Student: The target is a bacterial ligand-binding SRPBCC domain-containing protein: MAQITAQITIDAPIQTCFDLARDAAFHVESARQTSERIVAGRKSGLFELGDEVTFEAKHLGVRQRLSARIIEMNAPRGFTDQMTRGVFQSMRHEHRFETTENGQTQMSDIITWRSPLGILGVCADKIIVERHLLHFLWNRAQKIKARAEDSTKNQGLC

The starting nanobody, numbered sequentially like the target, is: QVQLVESGGGLVQAGDSLRLSCAASGRTDSNYFMGWFRQALGKEREFVAVIIWEPVILYYTDSVKGRFTISRDNAKNTVYLQMNSLKPEDTAVYYCARADKSGLFYIFFWGGFYYWGQGTQVTVSS

Co-folded model of the target and the binder:
Amino acid sequence: MAQITAQITIDAPIQTCFDLARDAAFHVESARQTSERIVAGRKSGLFELGDEVTFEAKHLGVRQRLSARIIEMNAPRGFTDQMTRGVFQSMRHEHRFETTENGQTQMSDIITWRSPLGILGVCADKIIVERHLLHFLWNRAQKIKARAEDSTKNQGLC
Amino acid sequence: QVQLVESGGGLVQAGDSLRLSCAASGRTDSNYFMGWFRQALGKEREFVAVIIWEPVILYYTDSVKGRFTISRDNAKNTVYLQMNSLKPEDTAVYYCARADKSGLFYIFFWGGFYYWGQGTQVTVSS
């Protein structure tokens, strides 16, 4: 069982950050580098408890599909999705949001997974998978922060 | 224009702890990705740890996980490497490095670390 975490402070309201993190169209837009698409489930709007979605994306030169379902939601403090179909034995992604003392939002992402047993899945996949998921979390955090802060600025008094 | 200065190296016994420091000067807004590398005598330089500032992500090579901790003091523009339970195989010159805020793959495949310190020697005797 492997785990990675990322944490970022965003100068935007907690509801804005929470909704961006579960926005279907924004997720696809923010993942352009992998040519990600939704091939089943909600293609636009906000993911809700019980929603299942299938993404298809190019990873390491191979198109792969991953299906996940929202298994927990406590708006606006967080939600959790869990893989229902994909190349991992298991994968769980927790999204957490807290308002800071300064009125900003702290967003935390925790991915926990178990790699499949296979020819390429034991040693090389561990290092490659960790770095790939770190890249994913880094990109996701940057994109959510940028969009949330830009939206808040544009909605300001001036 | 960026300068990195390492300190805190020395000679210690196996099981001891050391704390390395890396003070960065120059443009502070480009200090999002800092890390530690090491080079043992007769070996190639290897990755030890990186801190990604925004988001905060800490990543370590397997041989130091649970023993080393990377951290940052933004007010001092300084990155630290706390090294606990030191082993003789940790003996190396330790280099601080900084990556520009640019393409993500460069950083994760070590291609984006363009600024390097002079190094500090860590020697762990058995």
């Amino acid at each position: 069982m492997a785990q990675i975490t990322a944490q970022i402070t965003i100068d935007a309201p907690i509801q804005t950050c929470f909704d961006l993190a579960r926005d279907a169209a924004f997720h696809v837009e923010s993942a352009r580098q992998t040519s990600e698409r939704i091939v089943a489930g909600r293609k636009s709007g906000l993911f809700e408890l019980g929603d299942e979605v299938t993404f298809e994306a190019k990873h390491l030169g191979v198109r792969q599909r991953l299906s996940a379902r929202i298994i927990e939601m406590n708006a606006p403090r967080g939600f959790t999705d869990q893989m229902t179909r994909g190349v991992f034995q298991s994968m769980r992604h927790e999204h957490r949001f807290e308002t800071t003392e300064n009125g900003q939002t702290q967003m935390s992402d925790i991915i926990t997974w178990r790699s499949p047993l296979g020819i390429l899945g034991v040693c090389a996949d561990k290092i490659i998978v960790e770095r790939h998921l770190l890249h994913f979390l880094w990109n996701r955090a940057q994109k959510i922060k940028a969009r949330a802060e830009d939206s808040t600025k544009n909605q300001g008094l001036c | 224009q960026v300068q990195l200065v390492e300190s805190g190296g020395g000679l210690v016994q196996a099981g001891d702890s050391l704390r390395l420091s890396c003070a960065a000067s120059g443009r502070t807004d480009s200090n999002y990705f800092m890390g530690w590398f090491r080079q043992a005598l007769g070996k190639e330089r290897e990755f030890v740890a990186v801190i990604i500032w925004e988001p905060v992500i800490l990543y370590y090579t397997d041989s130091v996980k649970g023993r080393f901790t990377i951290s940052r003091d933004n007010a001092k523009n300084t990155v630290y490497l706390q090294m606990n339970s030191l082993k003789p195989e940790d003996t190396a010159v330790y280099y601080c490095a900084r990556a520009d805020k640019s393409g993500l793959f460069y950083i994760f495949f070590w291609g984006g670390f363009y600024y390097w310190g002079q190094g500090t020697q860590v020697t762990v005797s058995s």

All structures and outcomes here are computational predictions for the binding interface, not measurements.

The first trial is P55->L in the binder's CDR2. How does it fare?

Tutor: It ranks lower than the start. Neither version has a reliable pose on the target, so contacts cannot explain the difference. The start remains the baseline.

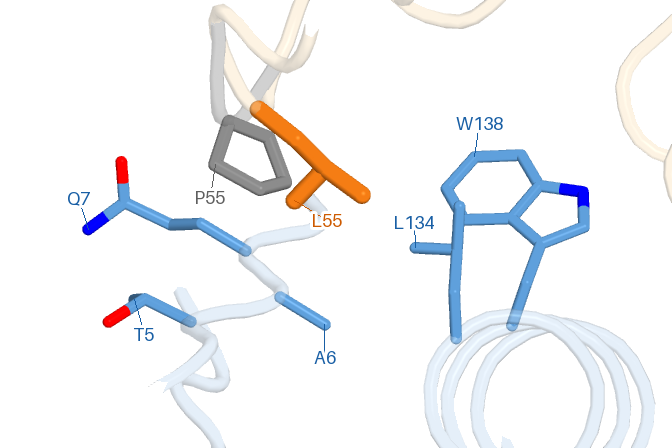
Overlay of P55->L near target A6, Q7 and W138, with the old side chain gray, the new one orange and target residues blue. Only one of the repeated predictions is pictured each time, with dashes for its possible hydrogen bonds; some don't hold up in repeat predictions, and the text doesn't count them.

Student: What about P55->T?

Tutor: That also scores below the start, again without a dependable pose. Both a hydrophobic and a polar replacement lose, so proline's constraint on the loop may matter.

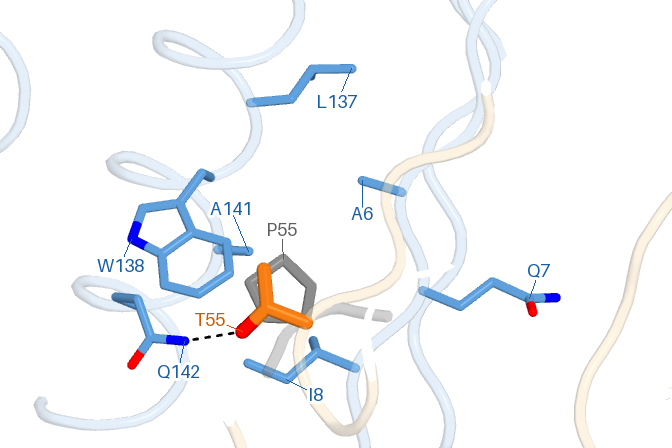
P55->T beside target A6, I8, W138 and A141.

Student: And Y32->V + F108->L, in CDR1 and CDR3?

Tutor: This is a predicted gain and becomes the baseline. A credible pose emerges, with binder L108 against target helix residues R131, L134 and H135, and its backbone hydrogen-bonded to R131. V32 makes no consistent contact. Leucine may fit the helix more easily than a rigid ring, but either edit could be responsible.

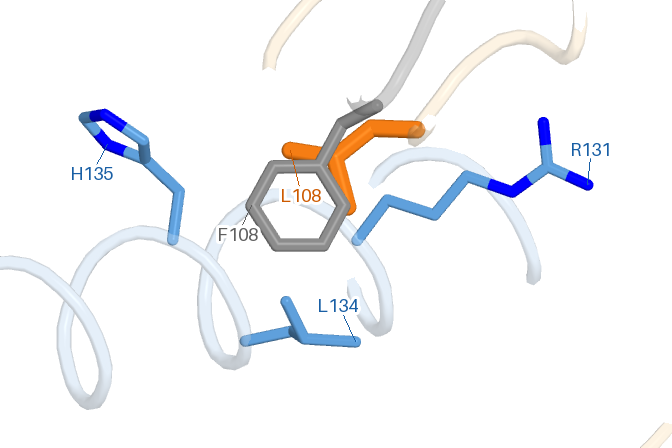
F108->L beside target R131, L134 and H135.

Student: What happens with V56->D + L108->F?

Tutor: Predicted affinity is far lower, and the pose becomes uncertain. In the baseline, binder V56 makes a backbone hydrogen bond with Q7 on a target strand. Aspartate suits strand pairing less well than valine, and the returning phenylalanine may disturb the helix contacts. The two effects cannot be separated.

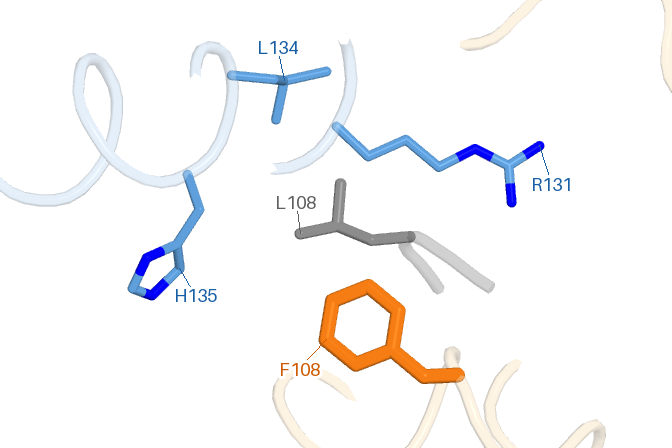
Overlay of L108->F near target R131, L134 and H135.

Student: How does S102->P + F105->G in CDR3 do?

Tutor: The calculation favors it, so both edits carry forward. Binder S102 has no stable contact, whereas P102 rests on target W138. G105 gives up phenylalanine's contact with target H135. Meanwhile, binder I107 picks up target L134 and H135, L104 leaves W138, and L108 leaves H135. The loop appears to resettle, and neither edit alone can take the credit.

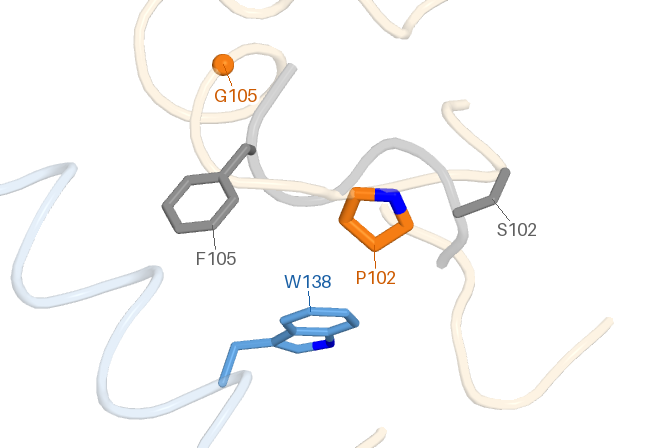
Overlay of S102->P + F105->G near target W138.

Student: What does P55->S + L108->H do?

Tutor: It brings a large predicted loss, with no trustworthy pose. The baseline's P55 nestles between target strand residues A6 and I8 and helix residues W138 and A141. Its L108 lies against target I128, R131 and H132. More polar side chains probably serve these packing roles poorly.

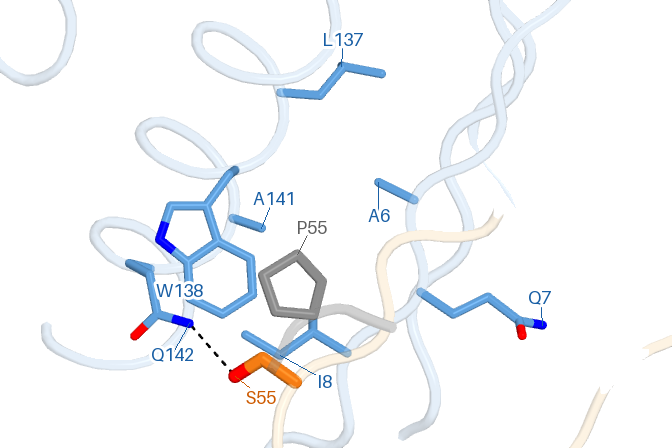
P55->S among target A6, I8, W138 and A141.

Student: And G103->Q + I107->T?

Tutor: The pair ranks far below the baseline. Binder G103 only grazes target H135, and Q103 finds no lasting contact. T107 loses isoleucine's hold on target R131, L134 and H135, plausibly because it is smaller and more polar. Binder Y59 and L108 also let go of R131, although I57 gains target L137.

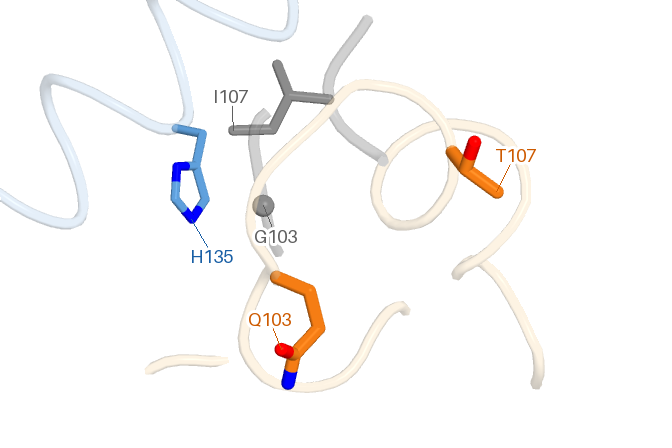
Overlay of G103->Q + I107->T near target H135.

Student: How about Y59->L + L108->E?

Tutor: It is disfavored by the calculation. Binder Y59 hydrogen-bonds to target E130 and lies against E130, R131 and L134. Leucine keeps the packing on E130 and L134 and adds target I4, but loses R131 and the hydrogen bond. E108 merely brushes R131, giving up leucine's packing and backbone hydrogen bond. Placing an acid near an arginine yields no salt bridge here.

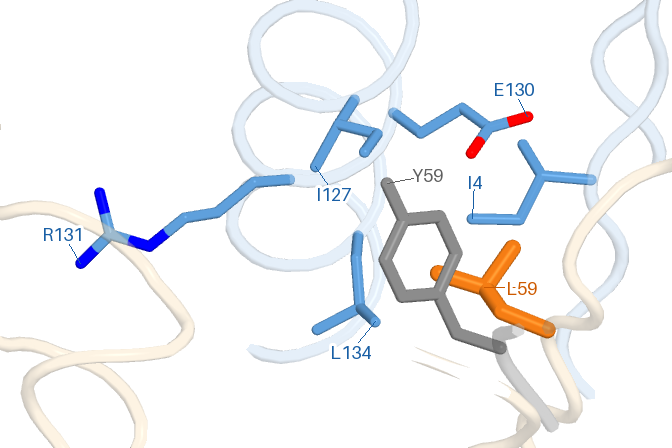
Y59->L beside target I4, E130, R131 and L134.

Student: What comes of E54->N + I107->Y?

Tutor: That scores far below the baseline, and its placement is unreliable. Binder E54 forms a salt bridge with target K145, touches I8 and hydrogen-bonds through its backbone to Q142. Shorter, neutral asparagine cannot supply that salt bridge, while tyrosine may be too bulky for I107's place on the helix. Either could drive the loss.

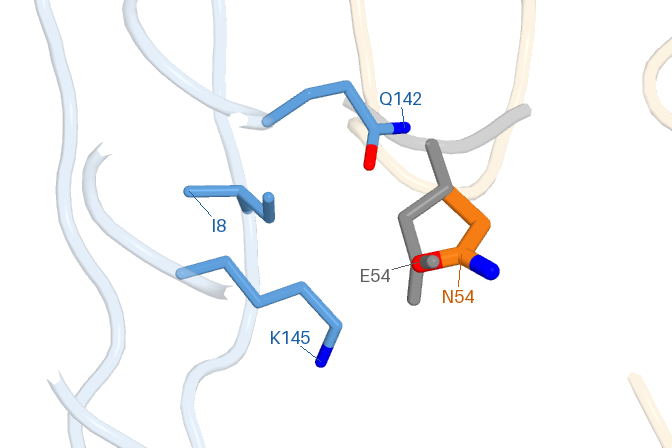
E54->N beside target I8, Q142 and K145.

Student: And P102->L?

Tutor: Predicted affinity is higher, making this the new baseline. Both side chains contact target W138, so the contacts alone do not explain the gain. Leucine may cover the tryptophan ring better, or free the backbone from proline's constraint.

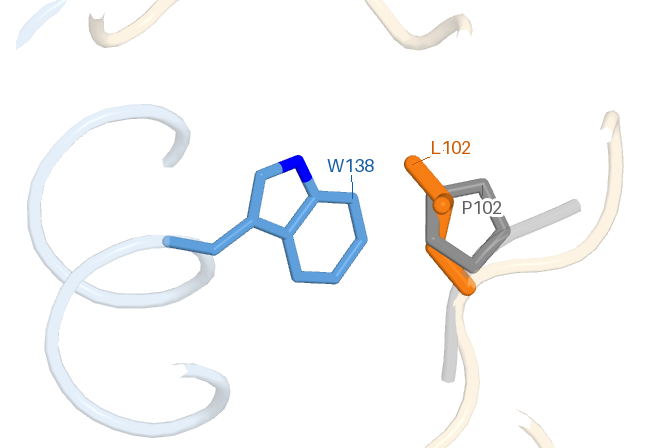
P102->L beside target W138.

Student: What about L102->P + G103->I?

Tutor: It ranks far lower, with no convincing pose. The edits replace the binder's leucine on target W138 and its glycine next to target H135. An earlier baseline holds its pose with P102, which casts suspicion on I103. The loop may need glycine's flexibility or small size.

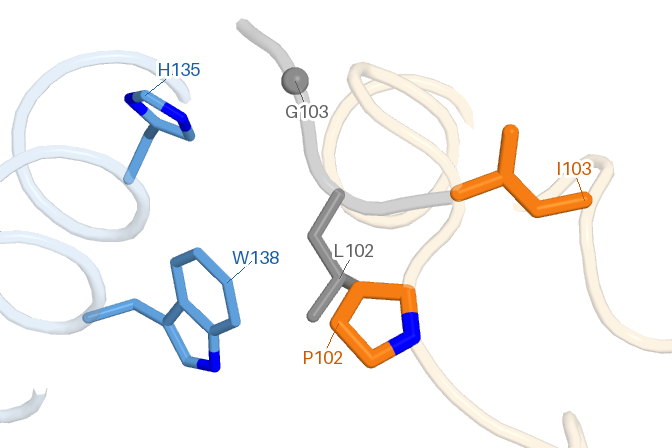
L102->P + G103->I near target H135 and W138.

Student: How does L58->I + L104->P fare?

Tutor: The predicted loss is large. Binder L58 has no regular partner, and I58 only skims target T5. Proline loses L104's packing on target H132 and H135, perhaps by bending CDR3. Elsewhere, binder P55 loses target A6, I57 loses I4, and framework K65 loses its salt bridge to E130.

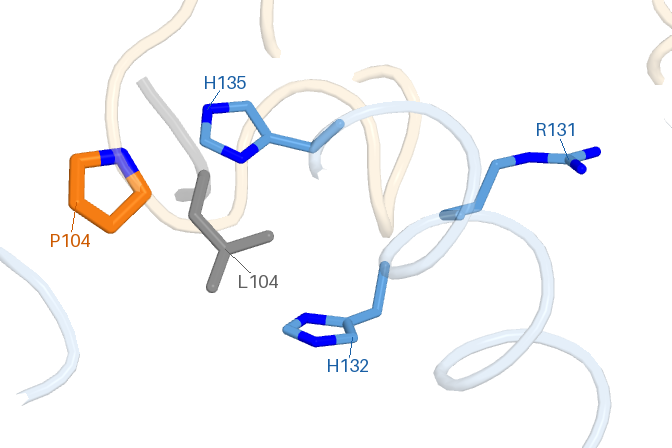
L104->P near target R131, H132 and H135.

Student: And L58->I + L102->P?

Tutor: It is strongly disfavored. Binder P102 still meets target W138, and I58 again skims T5. Binder Y59 trades target R131 for I4, while L108 loses I128 and H132. Returning to proline undoes an earlier gain, but the size of the drop suggests that I58 costs something too, perhaps by shifting CDR2.

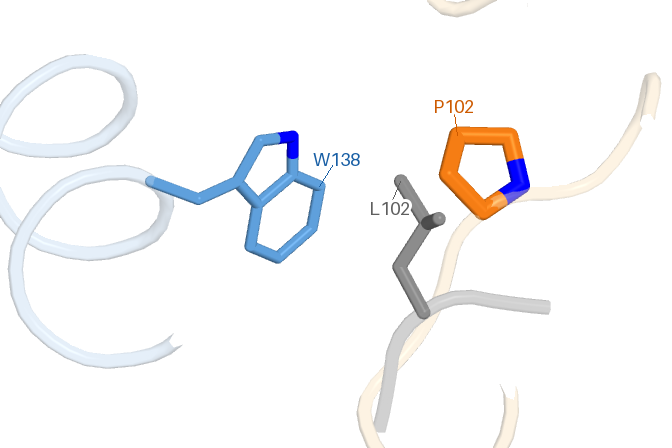
L102->P beside target W138.

Student: What is the outcome of L104->P + F109->L?

Tutor: Predicted affinity is much lower. Binder L109 sits against target R131, which F109 hardly reaches, but P104 again loses H132 and H135. Binder I57, Y59 and I107 also lose target I4, R131 and L134, respectively. A closer local contact can come with a poorer interface overall.

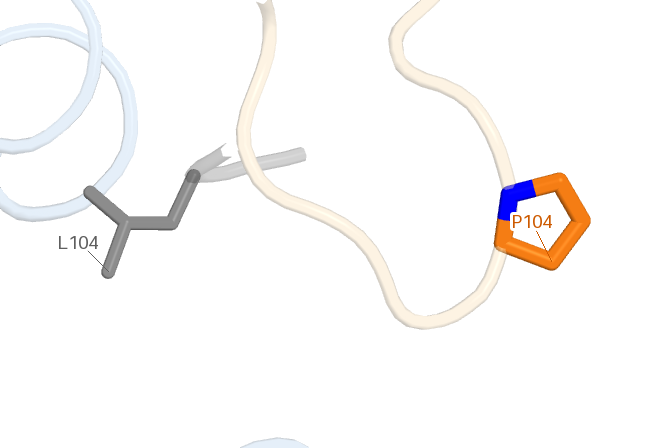
Overlay of L104->P, with no target residue close enough to draw.

Student: How about I52->F + L104->P?

Tutor: This scores far below the baseline and has no reliable pose. Binder I52 touches target L134, where phenylalanine may be too large. Proline also replaces the leucine lying on target H132 and H135. Every pairing with P104 ranks far lower, which implicates it, although it never appears alone.

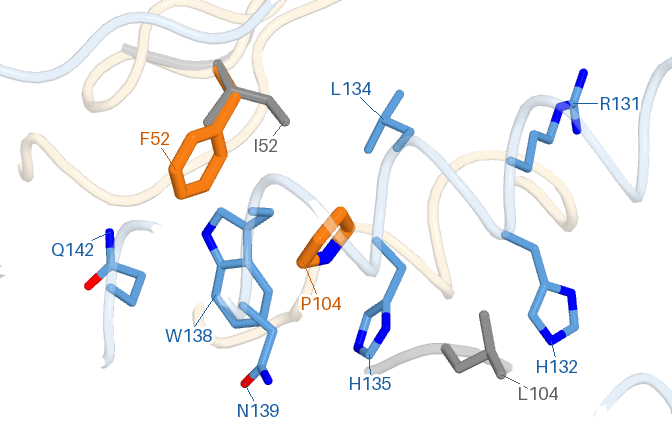
Overlay of I52->F + L104->P near target H132, L134, H135 and W138.

Student: And N31->E + Y59->Q?

Tutor: The calculation strongly disfavors it, and the pose is uncertain. Binder N31 in CDR1 hydrogen-bonds to target Q142, and glutamate changes both its reach and its charge. Glutamine at 59 can form hydrogen bonds but lacks tyrosine's ring for packing on target E130, R131 and L134. Together with the leucine variant, this suggests that the position needs both features, though both trials include another edit.

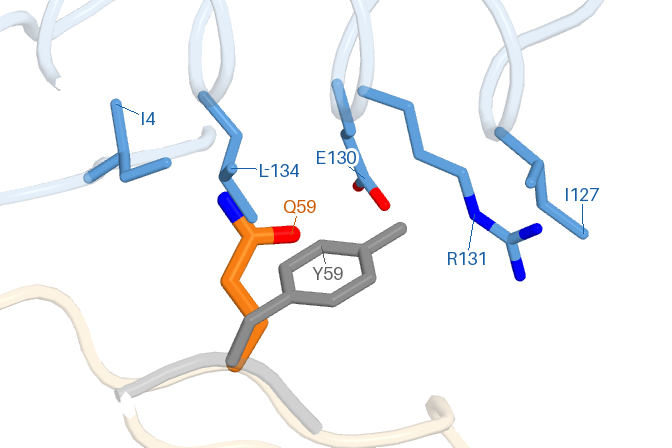
Overlay of Y59->Q near target E130, R131 and L134.

Student: What does I57->T + G103->M give?

Tutor: It gives a large predicted loss and no dependable pose. Binder I57 sits in a hydrophobic patch of target I4, A6, L137 and W138, which threonine would probably fill less well. Methionine adds bulk near target H135. Like glutamine and isoleucine at 103, it accompanies a steep drop, consistent with a preference for glycine.

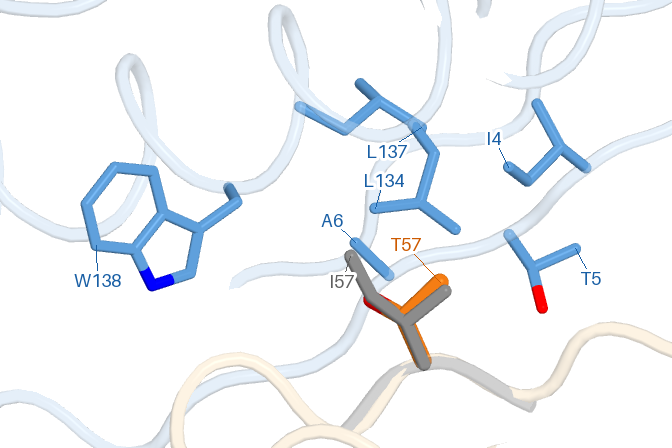
Overlay of I57->T near target I4, A6, L137 and W138.

Student: Which design is best overall?

Tutor: The one carrying Y32->V + S102->L + F105->G + F108->L. It ranks far higher than the start, and its predicted interface is moderately confident.

Its sequence is: QVQLVESGGGLVQAGDSLRLSCAASGRTDSNVFMGWFRQALGKEREFVAVIIWEPVILYYTDSVKGRFTISRDNAKNTVYLQMNSLKPEDTAVYYCARADKLGLGYILFWGGFYYWGQGTQVTVSS

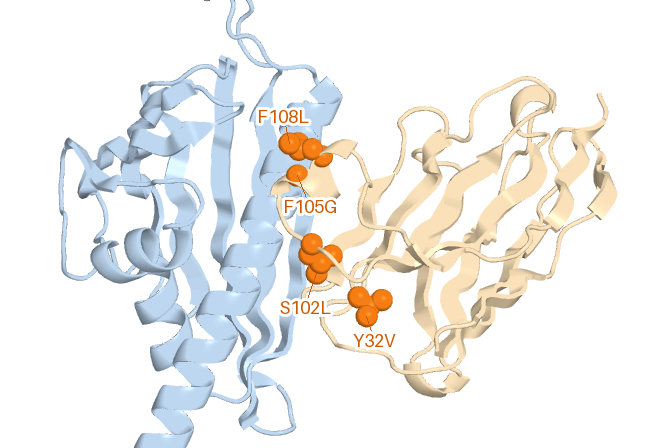
The final complex, with the target pale blue, the binder pale orange and side chains that differ from the start as orange spheres.

Student: So what does this target want from a binder?

Tutor: The predictions favor hydrophobic coverage of a target strand and its neighboring helix. In the binder's CDR2, P55 and I57 fill the space between them, V56 pairs its backbone with target Q7, and I52 meets L134. In CDR3, aliphatic side chains follow the helix: L102 on target W138, L104 on H132 and H135, I107 on R131, L134 and H135, and L108 on I128 and H132. L108's backbone and binder W110 also engage R131.

Polar partners complete the modelled interface. Binder N31 hydrogen-bonds to target Q142, acidic E54 pairs with K145, and aromatic Y59 hydrogen-bonds to E130. Framework D62 and K65 form salt bridges with target K126 and E130, respectively, though each also lies near a like charge.

The predictions favor keeping binder P55, L58 and G103, and avoiding proline at 104, polar replacements at 56, 57, 107 and 108, and aromatic rings at 52, 107 and 108. Most of these cautions rest on paired edits, so they are less certain than the preferences for proline at 55 and for leucine over proline at 102.